A glutamate closes one of the target's helices, a negative charge set between a leucine and a valine. It belongs to a site of mixed polar and hydrophobic character on an exonuclease domain-containing protein from a bony vertebrate. The binder is a nanobody of 124 residues. Nothing here is measured: every structure and every effect on binding is a prediction.

Target: MAGSREVVAMDCEMVGLGPLRESGLARCSLVNVYGAVLYDKFIRPEGEITDYRTRVSGVTPQHMVGATPFAVARLEVPFPSSPTAAEL

Starting nanobody: QVQLVESGGGLVQAGGSLTLSCVASGRTDSINIMGWFRQAPGKEREFVAAIVWVTGDPNYADSVKGRFTISRDDAKNTVYLQMNSLKPEETAVYYCAALTYERAGSGWEYILYWGQGTQVTVSS

The predicted pose of the binder on its target:
């Protein structure tokens, strides 16, 4: 009851950046096992989006209007694929 | 490893105001988001408001926008919910929640901690 805890899953959507269409983060959400949404932001990746990958990502150009800059989003929540996480 | 203690609940007349507080203790350096949920009798627990700890960026359920304000005090590890223009249908137990990123087993996980809840009763 009081003081209970639960695991929350992070779900990310990626788009293609630059001429090589390398993956960049464009949406991040944190949702618990019961469906409560704790964080859900469209993120403006650093670099030019060359492939929205909308069919699988669900990300559209309209979502990028007013999206959270990547530098801000990484301060708000840790991303598992960060250089620090990869070195672990 | 995070403990949350809510306070400030009580009885208030419709149209009135009330401020809830939640103090976090323990491994508070791992907290990324704090927020408030509520649960009325016979209903599912629902999101009310949350604040991103580092940036102070708030978000609200549509039903409370313009009437409720979430804020934080870094020095006290405390989140507040100012509730104005309260409606009888907002009678519920209000729960504080804190989202952390911490080591669990062999990896890193997001863990959501819950407080015990504080009763808010809005009379007509």
């Amino acid at each position: 009851m009081a003081g209970s805890r639960e695991v929350v899953a992070m779900d990310c959507e990626m788009v293609g950046l630059g001429p090589l269409r390398e993956s960049g983060l464009a949406r991040c959400s944190l949702v618990n096992v019961y469906g409560a949404v704790l964080y859900d932001k469209f993120i403006r990746p650093e670099g030019e989006i060359t492939d929205y990958r909308t069919r699988v990502s669900g990300v559209t150009p309209q979502h990028m209007v007013g999206a959270t800059p990547f530098a801000v989003a990484r301060l708000e929540v840790p991303f598992p694929s960060s250089p620090t996480a990869a070195e672990l | 490893q995070v403990q949350l203690v809510e306070s400030g609940g009580g009885l208030v007349q419709a149209g009135g105001s009330l401020t809830l507080s939640c103090v976090a203790s323990g491994r508070t350096d791992s907290i990324n988001i704090m927020g408030w949920f509520r649960q009325a009798p016979g209903k599912e627990r629902e999101f009310v408001a949350a604040i991103v700890w580092v940036t102070g960026d708030p978000n609200y359920a549509d039903s409370v926008k313009g009437r409720f304000t979430i804020s934080r005090d870094d020095a006290k590890n405390t989140v507040y919910l100012q509730m104005n223009s309260l409606k009888p249908e907002e009678t519920a137990v209000y729960y504080c929640a804190a989202l952390t990123y911490e080591r669990a087993g062999s990896g890193w996980e997001y863990i959501l901690y819950w407080g015990q809840g504080t009763q808010v009763t809005v009379s007509s």

Residues are numbered sequentially along each chain, not by an antibody scheme. Every mutation is in the nanobody, and each trial is compared with the baseline, the best design up to that point.

## Trial 1: I111V

In CDR3, I111 rests against the target's R5 and V7. Does I111V, which removes a methyl group, make a difference?

Prediction: The mutation is predicted to be harmless, but offers no clear gain, so the baseline stays. V111 still touches target R5 and lets go of V7, which suggests that the V7 contact contributes little.

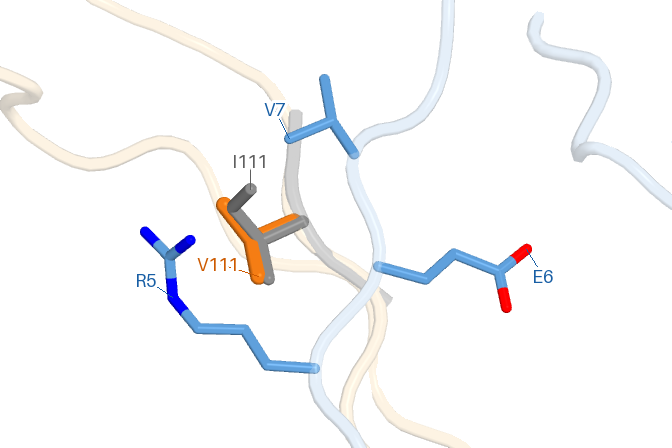
I111V beside target R5, E6 and V7, with the old side chain gray, the new one orange and target residues blue. The close-ups each come from a single predicted structure, whose polar contacts are dashed; only those that persist from model to model count as bonds in the text.

## Trial 2: Y110W+L112N

Two CDR3 residues make backbone-to-backbone hydrogen bonds with the target, Y110 with V8 and L112 with E6. Y110 also nestles against target V8, M10, L30 and P78 and hydrogen bonds to the P78 backbone, while L112 leans on target E6 and L38. What does Y110W+L112N do?

Prediction: The pair is predicted to impair binding severely, and no reliable complex emerges. Tryptophan may be too bulky and asparagine too polar for these surroundings, but their effects cannot be separated.

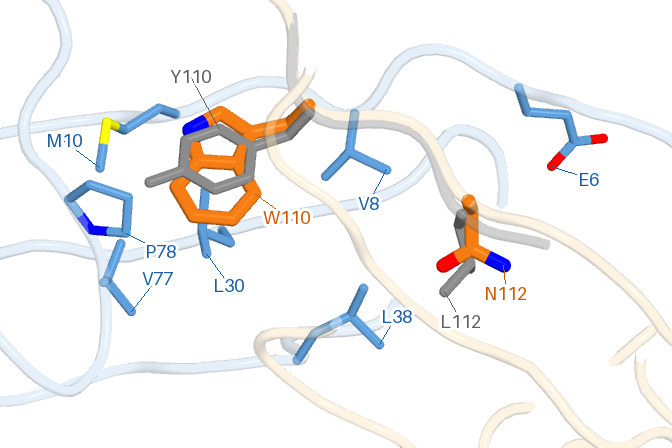
Y110W+L112N with target E6, V8, M10, L30, L38 and P78.

## Trial 3: L99V+L112K

L99, also in CDR3, covers the target's V8, L30 and L38, and L112 touches target E6 and L38. How does L99V+L112K fare, shortening one side chain and charging the other?

Prediction: It comes out far behind, with no dependable placement on the target. Valine may fall short of the hydrophobic patch, or lysine may sit poorly beside it despite the acidic target E6. Either could be responsible.

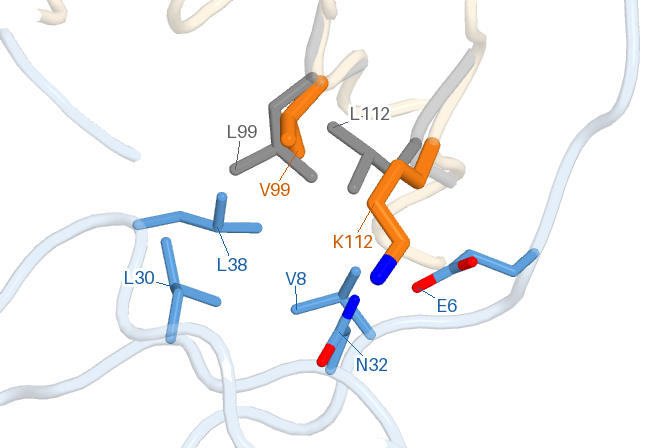
L99V+L112K laid onto the baseline's pose, with target E6, V8, L30 and L38.

## Trial 4: Y113W

Y113 in CDR3 lies against the target's R5. Aromatic rings often pair with arginine, so what follows from the larger ring of Y113W?

Prediction: The mutation is predicted to be harmful. W113 still meets target R5, but binder L99 loses target L38, and binder Y110 no longer packs against target P78. The extra bulk may shift CDR3 on the hydrophobic surface.

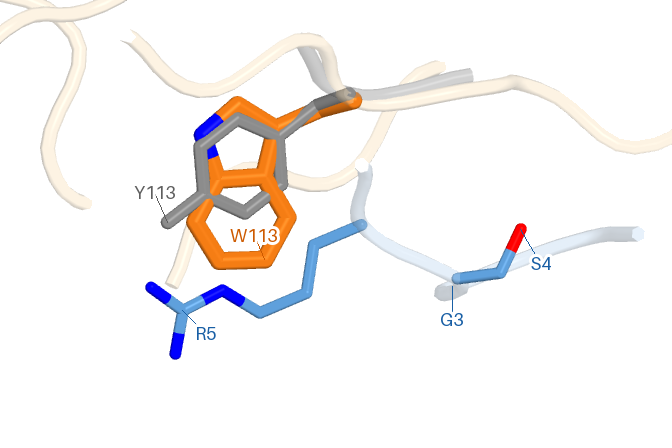
Y113W near target G3, S4 and R5.

## Trial 5: I33M

I33 in CDR1 contacts Y39, on a strand of the target. What happens with I33M, which trades a branched side chain for a longer, flexible one?

Prediction: The variant comes out behind. M33 reaches target L38 as well as Y39, and binder Y110 picks up target V77. These added contacts do not explain the setback.

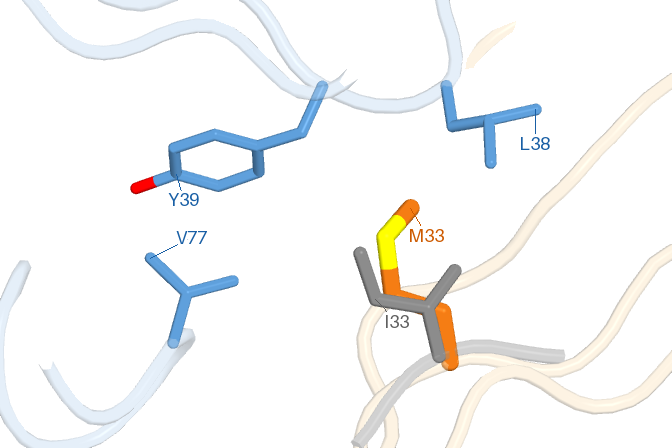
I33M with target L38, Y39 and V77.

## Trial 6: Y101E+Y110L

The CDR3 tyrosines Y101 and Y110 both touch the target's P78, and Y110 also meets target V8, M10 and L30. What is the effect of replacing both through Y101E+Y110L?

Prediction: The complex is predicted to be strongly destabilized, and its arrangement becomes uncertain. Proline packs well against aromatic rings, so removing both may leave target P78 poorly covered. The loss cannot be assigned to either mutation alone.

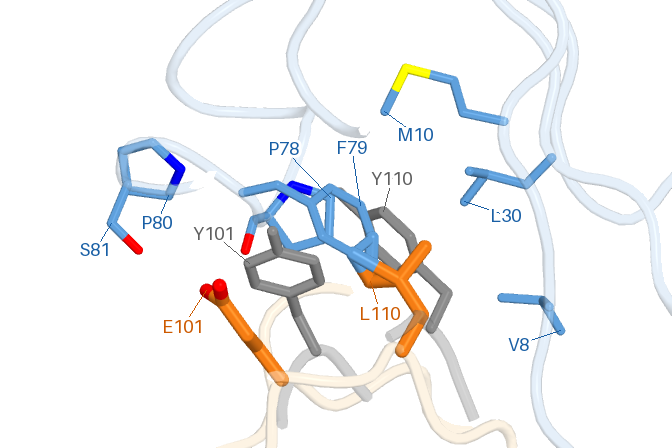
Y101E+Y110L with target V8, M10, L30 and P78.

## Trial 7: T55S+I111V

T55 in CDR2 touches the target's helix-ending glutamate, E76, and hydrogen bonds to it. I111 rests on target R5 and V7. What comes of trimming a methyl from each with T55S+I111V?

Prediction: The pair is predicted to improve binding and becomes the baseline. S55 keeps both interactions with target E76, while V111 touches only target R5. Binder N32 gains a hydrogen bond to the target's E76 backbone, and framework residues R45 and F47 reach target Y34 and A36, respectively. Binder W114 gives up its backbone bond to target S4.

Since I111V alone changes little, T55S is the likelier cause, though it is not tested by itself. A smaller side chain may let the nanobody settle differently.

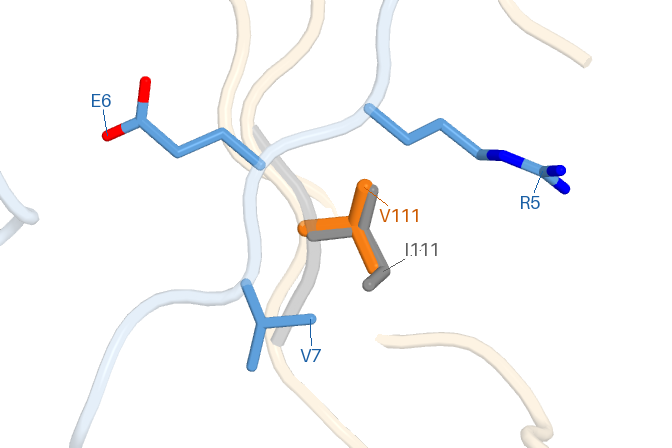
The I111V mutation of this pair, with target R5, E6 and V7.

## Trial 8: Y110I

Y110 sits among the target's V8, M10, L30 and P78, with hydrogen bonds to the V8 and P78 backbones. Can the hydrophobic isoleucine of Y110I take its place?

Prediction: This variant falls far behind, and its binding mode cannot be modelled with confidence. Hydrophobicity alone seems insufficient, since isoleucine lacks tyrosine's reach, flat ring and hydroxyl.

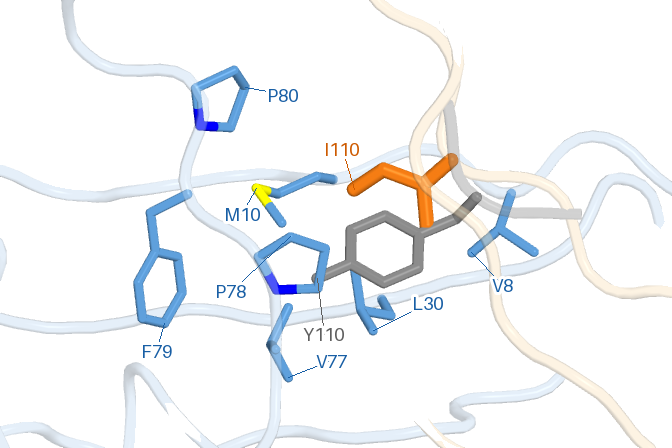
Y110I among target V8, M10, L30 and P78.

## Trial 9: L99D

In the present baseline, L99 touches the target's V8 and L38. How does the interface respond to L99D, similar in shape but negatively charged?

Prediction: Binding is predicted to be greatly impaired, with no trustworthy structure for the complex. Aspartate would probably have to shed water against hydrophobic side chains that offer nothing in return.

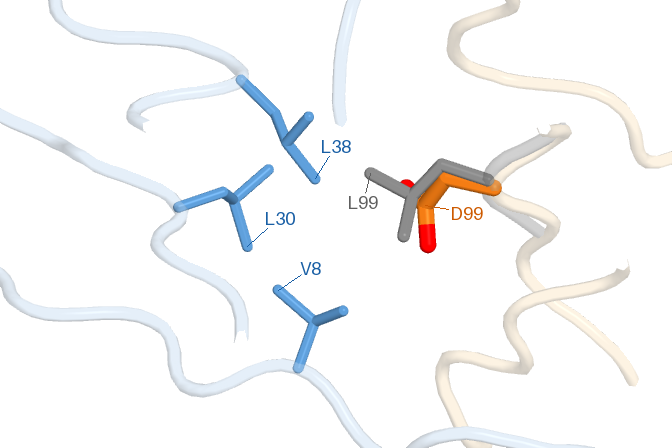
L99D laid onto the baseline's pose, with target V8, L30 and L38.

## Trial 10: Y110V+L112R

Y110 contacts the target's V8, M10, L30 and P78. L112 now touches target N32 as well as E6 and L38. Where does Y110V+L112R lead, with a small residue at one position and a long, basic one at the other?

Prediction: The combination is predicted to be very harmful, leaving the nanobody's position unresolved. Losing the tyrosine could be enough, as Y110I suggests, so this says little about arginine itself.

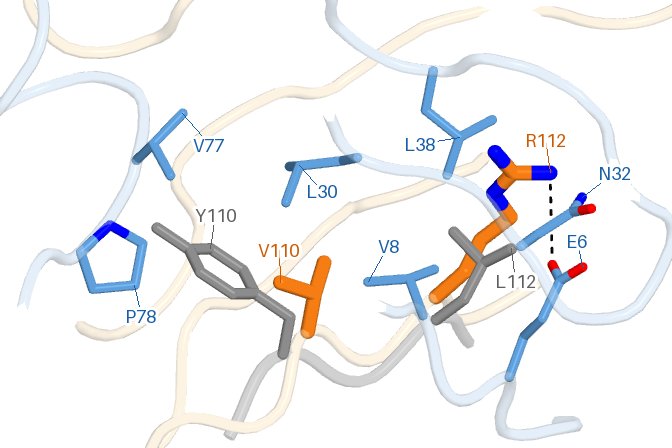
Y110V+L112R with target E6, V8, L30, N32, L38 and P78.

## Trial 11: Y110D

Besides packing against the target's V8, M10, L30 and P78, Y110 offers its hydroxyl to the P78 backbone. Is the polar side chain of Y110D a substitute?

Prediction: Y110D is predicted to destabilize the complex sharply, and no credible docking results. Aspartate is short, cannot ordinarily donate a hydrogen bond from its side chain, and would bring a charge into a nonpolar hollow. All of these plausibly contribute.

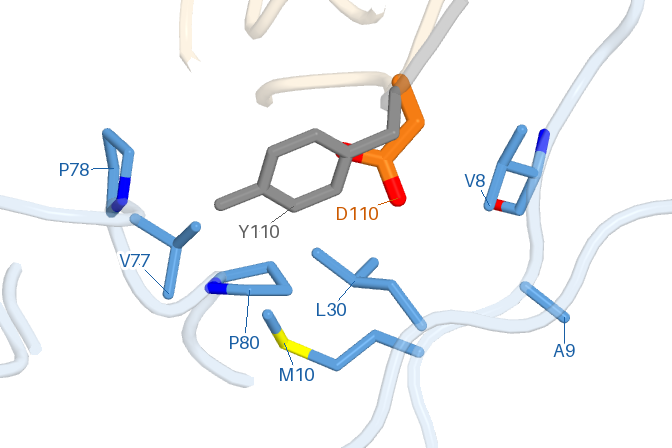
Y110D laid onto the baseline's pose, with target V8, M10, L30 and P78.

## Trial 12: L112F

L112 touches the target's E6, N32 and L38, and its backbone bonds to that of E6. What does the aromatic ring of L112F bring?

Prediction: The mutation is predicted to impair binding. F112 still touches target E6 and L38, but loses N32 and the backbone bond. Binder F37 and L99 both lose target L38, and binder N59 moves its hydrogen bond from the target's V37 backbone to that of L38. New contacts, binder V54 with target E76 and binder W114 with target E6, evidently do not compensate. The rigid ring may wedge the surfaces apart.

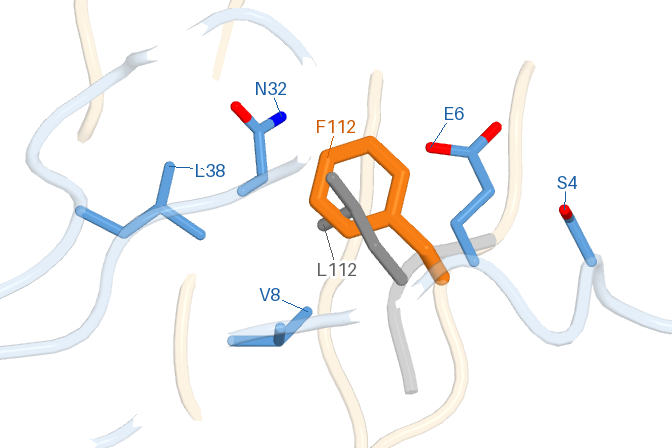
L112F with target E6, V8, N32 and L38.

## Trial 13: Y110F

The ring of Y110 meets the target's V8, M10, L30 and P78, and its hydroxyl bonds to the P78 backbone. What if only the hydroxyl goes, as in Y110F?

Prediction: The variant comes out behind, though by less than Y110I or Y110D. F110 keeps the packing and the backbone bond to target V8, and adds target V77, but the hydrogen bond to P78 is gone. Binder L99 loses target L38, while binder W114 now packs on target E6. The ring seems to hold the complex together, with the hydroxyl adding to its predicted stability.

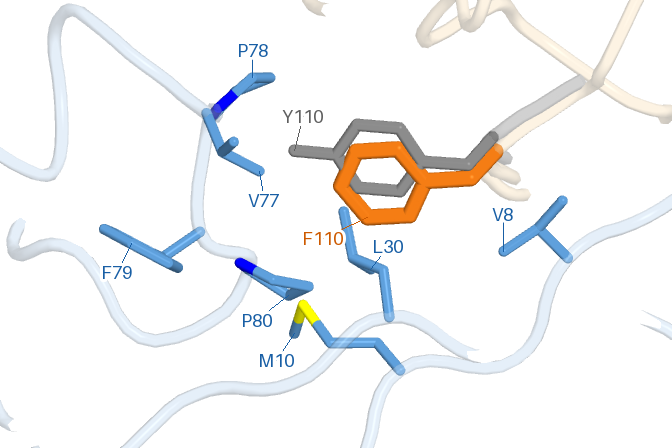
Y110F with target V8, M10, L30, V77 and P78.

## Trial 14: D57S

D57 in CDR2 forms a salt bridge with the target's K41, but also lies near the like charge of target E76. How does the balance shift when D57S removes the charge?

Prediction: D57S is predicted to be harmful. S57 hydrogen bonds to target K41 and ends the repulsion with E76, but the salt bridge is apparently worth more than that relief.

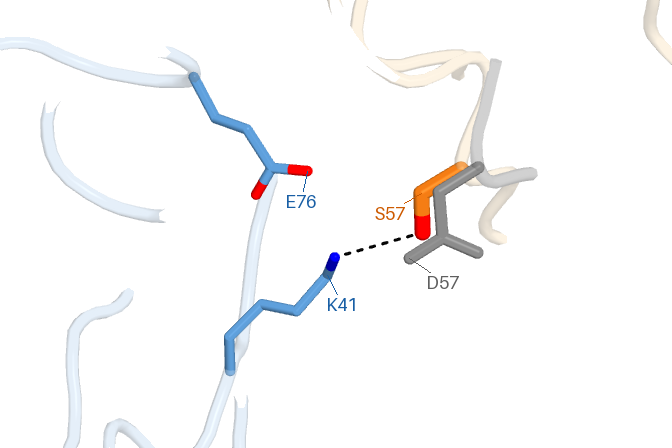
D57S with target K41 and E76.

## Trial 15: S55Q

S55 touches the target's E76 and hydrogen bonds to it. Glutamine can donate hydrogen bonds too, so how does S55Q compare?

Prediction: It comes out far behind, and the model finds no convincing way to seat the nanobody. Together with the result for T55S+I111V, this suggests that space beside the target's helix is tight and suits a short side chain.

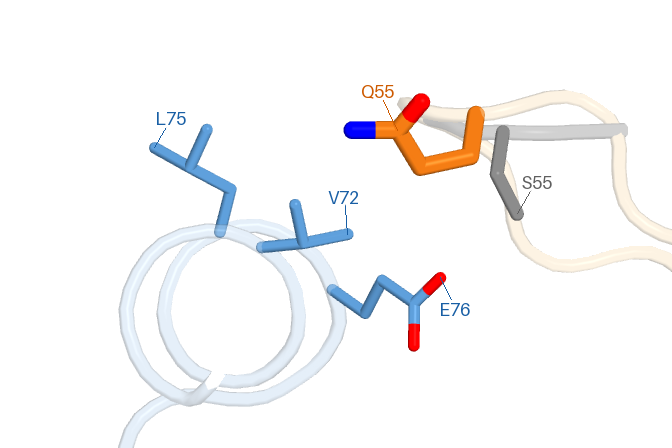
S55Q near target V72, L75 and E76.

## Trial 16: D57E

D57 pairs with the target's K41 while sitting close to target E76. What changes when D57E keeps the charge and lengthens the side chain?

Prediction: The complex is predicted to be destabilized. E57 retains both the salt bridge and the nearby like charge. Binder S55 stops packing against target E76, and binder W114 regains its backbone bond to target S4. With serine also behind, this position seems to need aspartate's length as well as its charge.

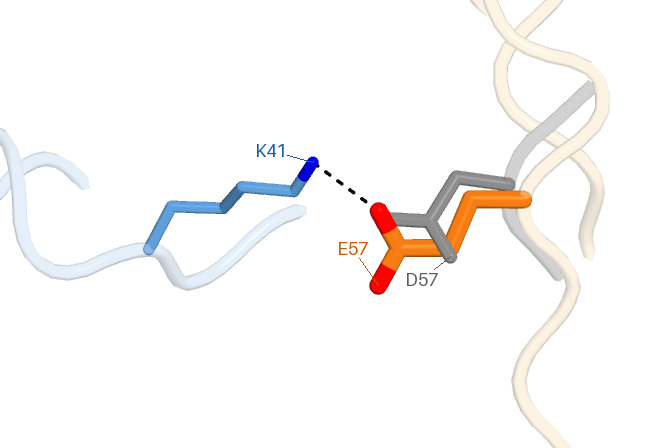
D57E beside target K41.

## Trial 17: V52I

V52 in CDR2 lies against the target's Y39 and E76. What does the additional methyl of V52I do there?

Prediction: The mutation is predicted to be helpful, and it joins T55S+I111V in the baseline. I52 has the same partners, and binder W114 gains packing against target S4. Isoleucine may fill the space by Y39 and E76 more snugly, though the contacts alone do not establish why.

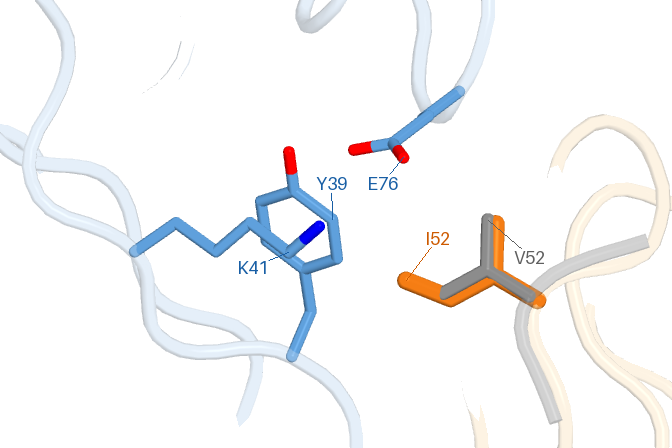
V52I with target Y39, K41 and E76.

## Trial 18: Y110V

Y110 now touches the target's V77 along with V8, M10, L30 and P78, and still bonds to the V8 and P78 backbones. How does Y110V behave as a single mutation?

Prediction: It is predicted to impair binding drastically, and no well-defined complex appears. Valine is probably too short to span this hollow, and it has no hydroxyl. It could therefore account for the result of Y110V+L112R without any harm from arginine.

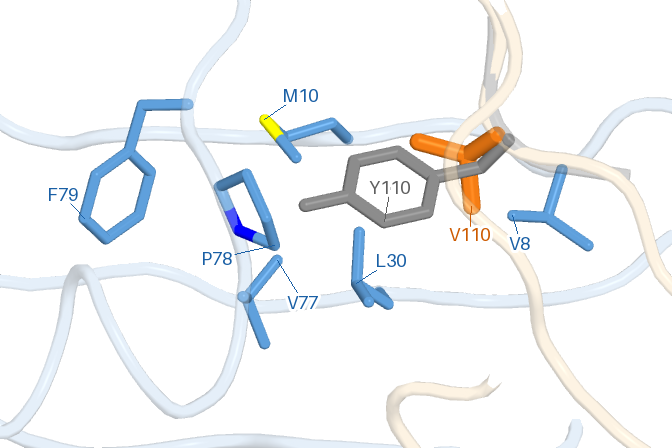
Y110V among target V8, M10, L30, V77 and P78.

## Trial 19: L112M

L112 contacts the target's E6, N32 and L38, with a backbone bond to E6. What is the effect of the unbranched side chain of L112M?

Prediction: The mutation is predicted to stabilize the complex and is carried forward. M112 keeps its backbone bond and packing with target E6, and trades target N32 and L38 for V8. Binder W114 loses its packing against target S4. Flexible methionine may fit without disturbing the backbone pairing, which rigid phenylalanine does not manage.

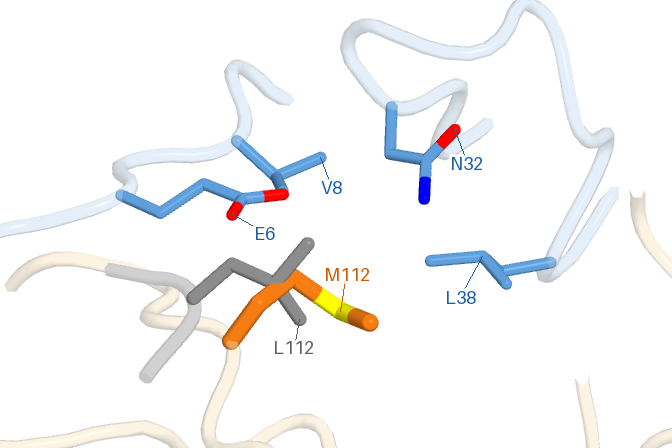
L112M with target E6, V8, N32 and L38.

## What the predictions favor

The best design carries V52I+T55S+I111V+L112M. It comes out far ahead of the starting nanobody in the prediction, and its interface is modelled with confidence.

Final nanobody: QVQLVESGGGLVQAGGSLTLSCVASGRTDSINIMGWFRQAPGKEREFVAAIIWVSGDPNYADSVKGRFTISRDDAKNTVYLQMNSLKPEETAVYYCAALTYERAGSGWEYVMYWGQGTQVTVSS

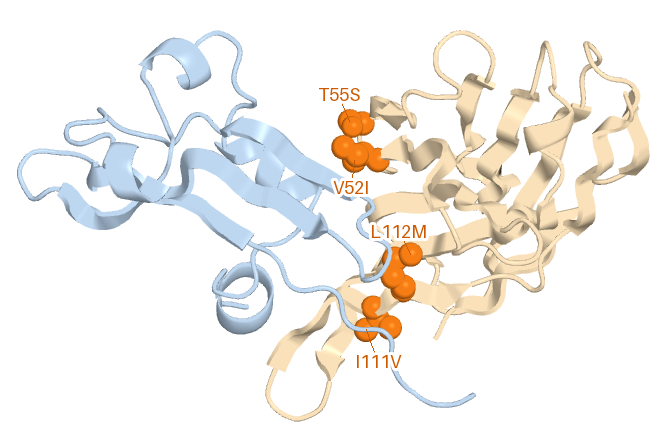
The final complex, with the target pale blue, the nanobody pale orange and the side chains that differ from the start shown as orange spheres.

The predictions favor a CDR3 that pairs its backbone with target E6 and V8 and covers the hydrophobic patch of target V8, M10, L30, L38 and P78. Binder position 110 is best served by tyrosine, whose ring fills the hollow and whose hydroxyl reaches the target's P78 backbone. Position 99 suits leucine, and position 112 flexible methionine. Position 111 accepts either isoleucine or valine.

Around target Y39, K41 and E76, the predictions favor isoleucine at binder positions 33 and 52, a small hydrogen bond donor such as serine at 55, and aspartate at 57 for the salt bridge.

They weigh against nonaromatic residues at binder position 110, a negative charge at 99, larger rings at 112 or 113, and longer side chains at 33, 55 or 57.